Interviewer: The target is the RNA polymerase sigma factor RpoE from Planctomycetia, with this sequence: MDTTSVSLLRRLQQPHEETAWQRFVDLYAPLVFHWGKRQGLRVEDAADLVQEVMATLVEKLPQFQYDPQRRFRGWLRTITRSKANDLHRRNKALPQTGQEQSLQNVSAAEGDLFEEAEYGRFLIRQAMMLSQTEFPPHYWQASWKQIVEGLSVAQTARDLNISPTAVRVAKYRVLNHLRNELEGLLE

The starting minibinder is: FSDADLATEGGRRRYRAFLKKNAPFLIVILRRADERLRKIANGDLSGIAQTAFARLASRIAALKDLMKE

Folding the sequences together gives this model.
């Protein structure tokens, strides 16, 4: 149960951490994919973006050093945008007129998935989906109902037939665990 | 590797060496990414599955060719 308490970022920077990289890909492939689609990439080109970004991270992530001026989120955004621009120019699958303007408007209006609040919410949701078996079922269920389904503490307590205090404790423990796993990645 | 890196012969050589050195690991990572995206892309993305599979297979073949050098 407690075999994954070491932060994912630290594991990724050690040699031969295949399991950590698979976990990272599971978390970040959806982020990069959906970001690419919001930028107007065709679905197949958004899939290529994911592959290009992951390959680039194999090269660059071992040397990443977090500090107040170099946050992982912004660093990853820069890499992702650069690869997306390259793909957009090389694989012009759609007319540029109108769609480029519409894409820019959609990206600005909907918020960039690399924007701090959107990014954190997206990654926490993905990490929750991937961690179901790491928690007692009622802890996970209480947290899922609150975080993903948006139910109140009271509604969740009624649905699961447990106290509101237990609902709050379950959410706190699940989120605390996920924040420890994602240490350095959410910023 | 940036487009600027790949615009020079030296950059292309370094990139090729990187790919050759890391090919087995890259294959694992790229296959995992493809598996993850297929779960996201249920339904309407049957075309993406075929296209992504073809592009992945081509990329894996290129990596395997580099390993033979």
């Amino acid at each position: 149960m407690d075999t994954t308490s070491v932060s994912l970022l630290r594991r990724l920077q050690q040699p031969h951490e295949e399991t950590a990289w698979q976990r990272f890909v599971d978390l970040y492939a959806p982020l990069v994919f959906h970001w690419g689609k919001r930028q107007g990439l065709r679905v197949e080109d958004a899939a290529d973006l994911v592959q290009e970004v992951m390959a680039t991270l194999v090269e660059k992530l071992p040397q990443f050093q977090y500090d107040p001026q170099r946050r992982f989120r912004g660093w990853l955004r820069t890499i992702t945008r650069s690869k997306a621009n390259d793909l957009h120019r090389r694989n012009k699958a759609l007319p540029q007129t109108g769609q480029e303007q519409s894409l820019q408007n959609v990206s600005a209006a909907e918020g960039d998935l690399f924007e701090e609040a959107e990014y954190g919410r997206f990654l926490i949701r993905q990490a929750m989906m991937l961690s179901q078996t790491e928690f007692p079922p009622h802890y996970w269920q209480a947290s899922w109902k609150q975080i993903v389904e948006g139910l109140s503490v009271a509604q969740t307590a009624r649905d699961l037939n447990i106290s509101p205090t237990a609902v709050r404790v379950a959410k706190y423990r699940v989120l605390n665990h996920l924040r420890n796993e994602l240490e350095g990645l959410l910023e | 590797f940036s487009d600027a890196d790949l615009a020079t012969e030296g950059g292309r050589r370094r990139y090729r060496a990187f790919l050759k050195k890391n090919a087995p690991f890259l294959i694992v990572i790229l296959r995992r990414a493809d598996e993850r995206l297929r779960k996201i892309a249920n339904g309407d993305l049957s075309g993406i599955a075929q296209t992504a599979f073809a592009r992945l297979a081509s990329r894996i073949a290129a990596l395997k060719d580099l390993m033979k050098e």

Designer: All structures and binding outcomes here are computed predictions, not measurements.

Interviewer: F18, in the binder's second helix, rests against target V58 and E59. Will F18K let the binder engage more strongly?

Designer: No, about as strongly in the prediction, so the starting design remains the parent. Lysine only grazes E59, while binder I29 picks up V58, which may compensate.

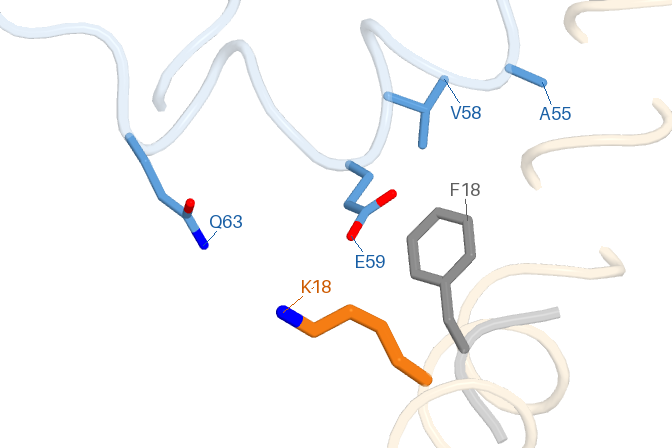
F18K, with the old side chain gray, the new one orange, and target A55, V58, E59 and Q63 blue. Each close-up shows one of several predicted models, with close polar atoms joined by dashes; some don't hold up in repeat predictions, and the text doesn't count them.

Interviewer: Binder I29, in the same helix, touches target W21. How does I29T affect the favourability of binding?

Designer: It is predicted to be essentially unaffected, and I29 stays. Threonine meets target V58 instead, as does binder N22, so the rearranged contacts may balance out.

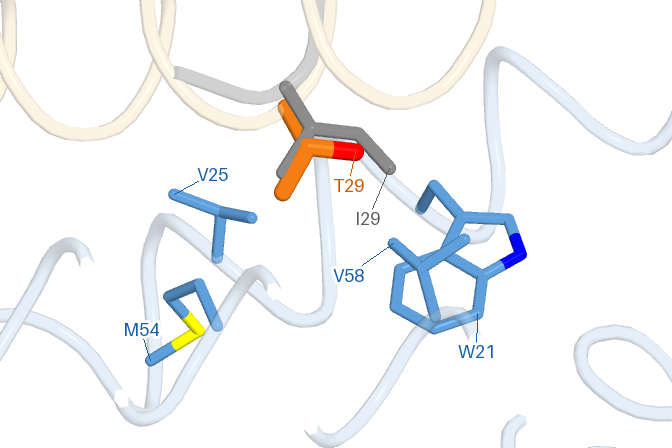
I29T beside target W21, V25, M54 and V58.

Interviewer: D3, in the binder's first helix, forms a salt bridge with target R89 but lies against the negative D86. Would D3R be worth keeping?

Designer: Yes, predicted binding improves, and this variant becomes the parent. Arginine touches R89 and leaves D86. Relieving repulsion between the aspartates may help, but two positive charges now sit together, so the contacts don't fully explain the gain.

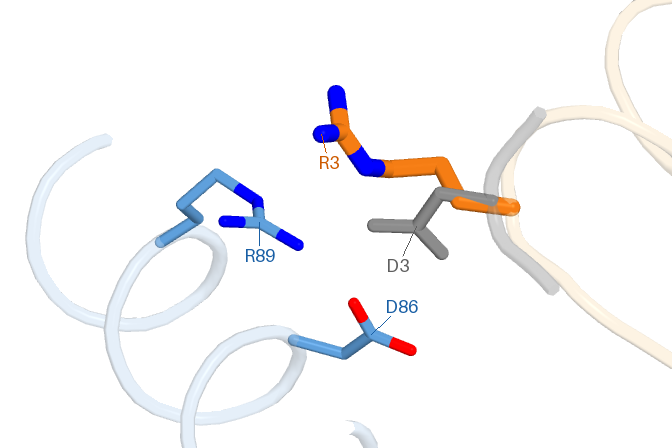
D3R beside target D86 and R89.

Interviewer: R59, in the binder's third helix, hydrogen-bonds to target Q51 and forms a salt bridge with E52. Does R59I improve affinity?

Designer: No, predicted affinity drops, so R59 stays. Isoleucine makes no lasting target contact, probably because it is short and has no polar group for either partner.

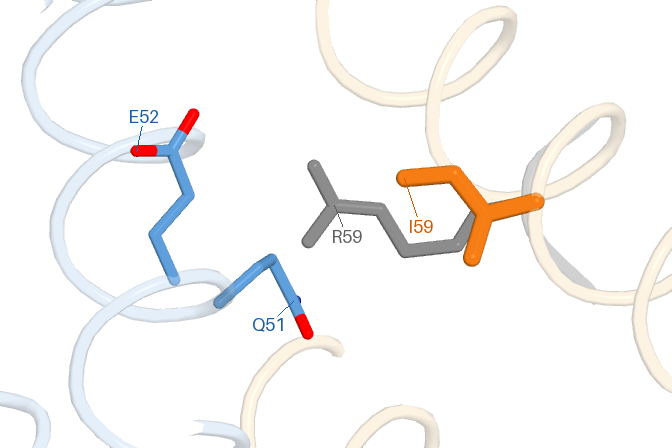
R59I beside target Q51 and E52.

Interviewer: Binder I48, earlier in that helix, touches target V43. How does I48L fare against the parent?

Designer: About equally in the prediction, and it isn't adopted. Leucine also touches V43, apparently offering much the same nonpolar surface.

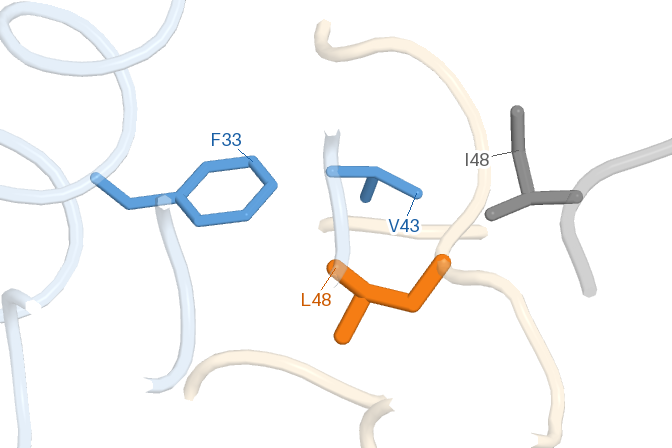
I48L beside target F33 and V43, with the old binder overlaid on the new pose.

Interviewer: Will R59H, replacing the arginine that pairs with target Q51 and E52, make the binder engage more strongly?

Designer: No, it is predicted to engage far less strongly, and the parent stands. Histidine holds neither partner, likely because it is shorter and mostly uncharged. The contacts don't explain why it costs more than isoleucine.

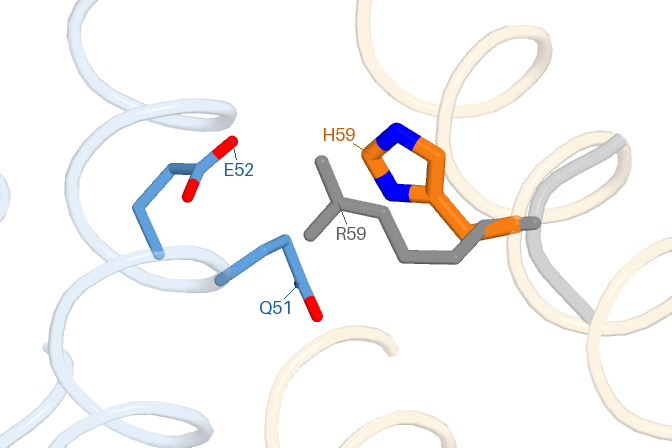
R59H beside target Q51 and E52.

Interviewer: R32, in the binder's second helix, lies against target Q22 and V25 and forms a salt bridge with D26. What does R32Q do to the favourability of binding?

Designer: The prediction is about level, so R32 stays. Glutamine touches all three and hydrogen-bonds to D26, suggesting that a neutral polar group can stand in for the charge here.

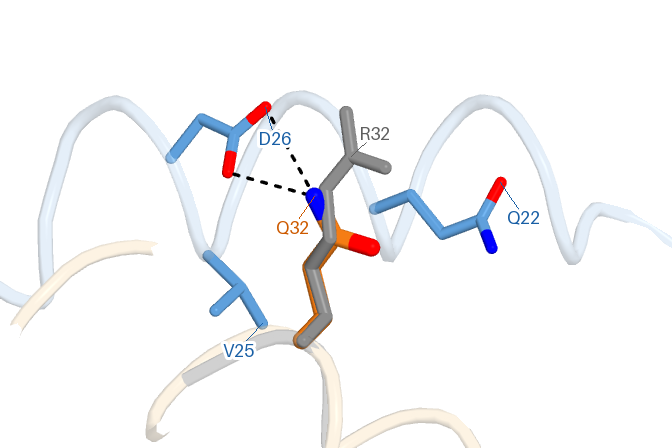
R32Q beside target Q22, V25 and D26.

Interviewer: Further along that helix, binder I40 sits against target P30 and F33. Is I40M worth adopting?

Designer: Not especially; predicted binding barely changes, and I40 stays. Methionine keeps both contacts and reaches target H34, which seems to add little.

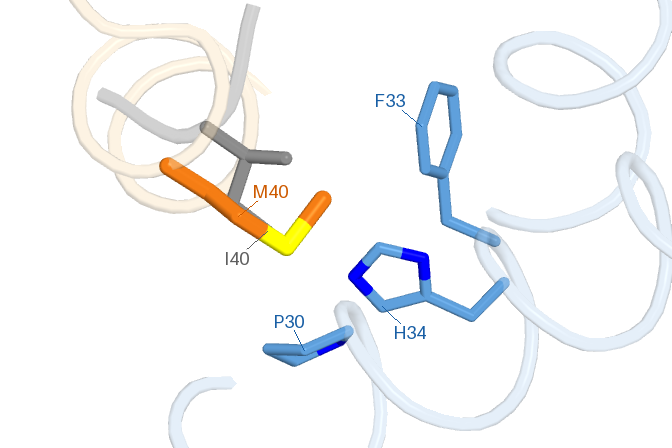
I40M beside target P30, F33 and H34.

Interviewer: Does R59N, in place of the arginine bonded to target Q51 and E52, improve affinity?

Designer: No, computed affinity falls, so it is set aside. Asparagine keeps a hydrogen bond to Q51 but loses E52, which points to the salt bridge as the likely source of arginine's advantage.

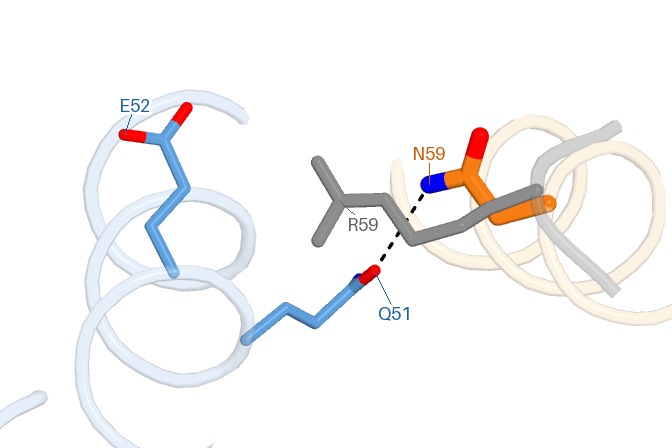
R59N beside target Q51 and E52.

Interviewer: And how does R59T fare, with threonine replacing that same partner of Q51 and E52?

Designer: Worse than the parent in the prediction, so arginine remains. Threonine makes no consistent contact, again fitting a need for reach and charge. Contacts shift elsewhere too: binder F25 loses target W21 and V58, which may contribute.

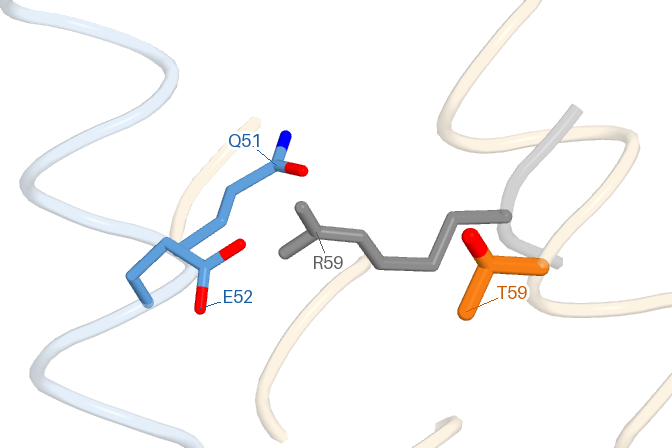
R59T beside target Q51 and E52.

Interviewer: A49, in the binder's third helix, has no stable contact with the target. Will A49W strengthen engagement?

Designer: Yes, modelled binding is stronger, and the new parent carries D3R+A49W. Tryptophan lies against target F33 and V43, probably covering nonpolar surface that alanine cannot reach. The gain comes even though binder R36 loses its hydrogen bonds to target Q126 and the backbone of D26.

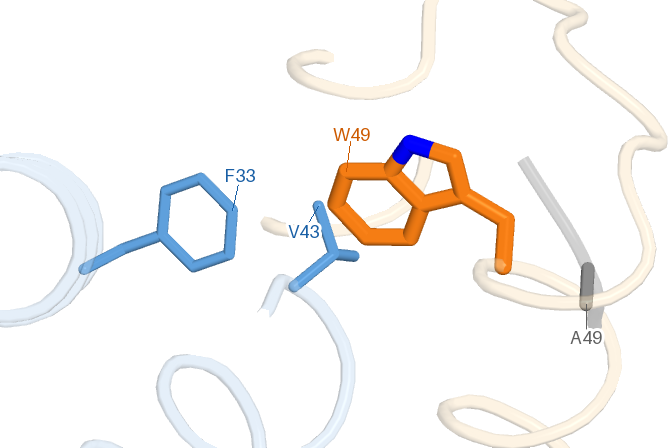
A49W beside target F33 and V43, with the old binder overlaid on the new pose.

Interviewer: L45 sits in a binder loop without a regular target partner. How does L45V affect the favourability of binding?

Designer: It is essentially unaffected in the prediction, and L45 stays. Valine finds no partner either, so the interface presumably feels little difference.

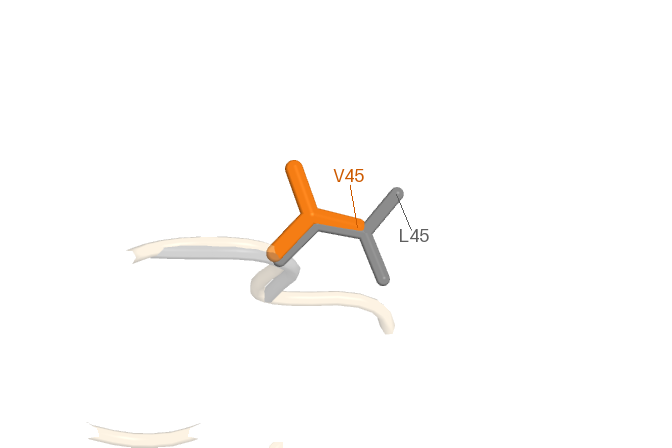
L45V, with no target residue near enough to draw.

Interviewer: Would I48P, replacing the binder isoleucine that touches target V43, be worth keeping?

Designer: Yes, predicted binding improves, and I48P joins the parent. Proline still touches V43, so the contacts alone don't explain it. Its ring restricts the backbone, unlike isoleucine or leucine, and might steady the start of the third helix next to binder W49.

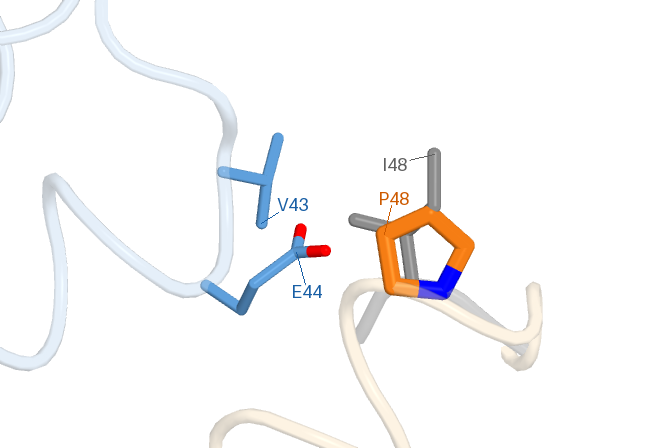
I48P beside target V43 and E44.

Interviewer: Binder L45 still has no firm contact with the target. Does the polar mutation L45Q improve affinity?

Designer: No, predicted affinity is steady, and the parent is unchanged. Glutamine doesn't engage the target either, so this loop position appears tolerant.

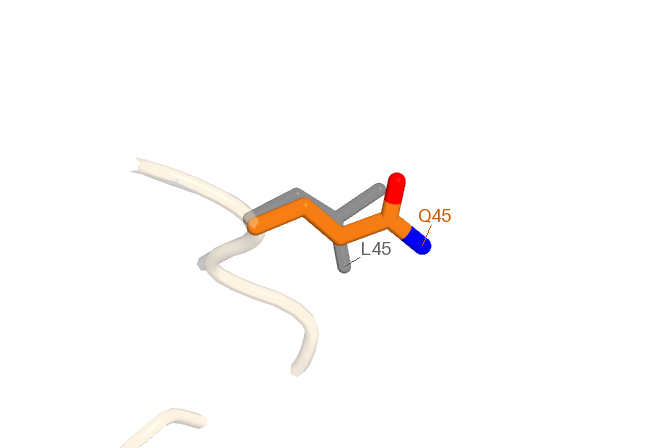
L45Q, with no target residue near enough to draw.

Interviewer: L37, in the binder's second helix, nestles against target F33 and A47. How does L37W fare against the parent?

Designer: Far worse in the prediction, so L37 stays. Tryptophan keeps both contacts and adds target A29 and V50, while binder R36 loses target V25. The ring may be too bulky for this site, so touching more residues need not mean fitting better.

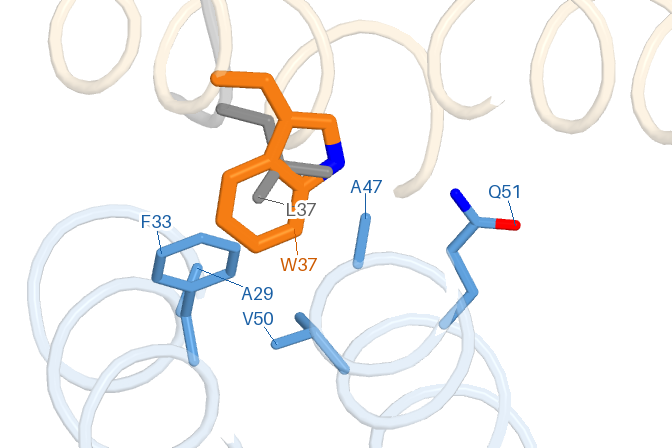
L37W beside target A29, F33, A47, V50 and Q51.

Interviewer: Which variant is best overall?

Designer: D3R+I48P+A49W, which has a confidently modelled interface and is predicted to bind far better than the start: FSRADLATEGGRRRYRAFLKKNAPFLIVILRRADERLRKIANGDLSGPWQTAFARLASRIAALKDLMKE

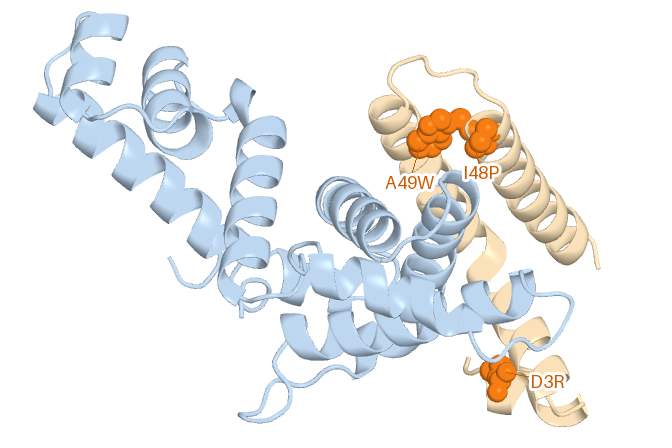
The whole final complex, with the target pale blue, the binder pale orange, and the side chains from D3R+I48P+A49W as orange spheres.

Interviewer: What does this target want from a binder?

Designer: The predictions favor a broad nonpolar face with well-placed positive charges. In the binder's second helix, F25, L26 and I29 together cover target W21, M54, A55 and V58, while L37 and I40 meet target F33. The third helix does best with a large aromatic at 49, over target F33 and V43, and proline beside it at 48. Its long, positive side chains meet the target's acids: R55 pairs with D45 and D48, and R59 with E52. At binder position 3, arginine is favored over aspartate, for uncertain reasons.

Binder positions 18, 29, 32, 40 and 45 tolerate the mutations tried. The predictions argue against shorter, uncharged residues at 59 and against tryptophan at 37. Added bulk appears to help where it reaches uncovered nonpolar surface, and can hurt where a smaller side chain already fits.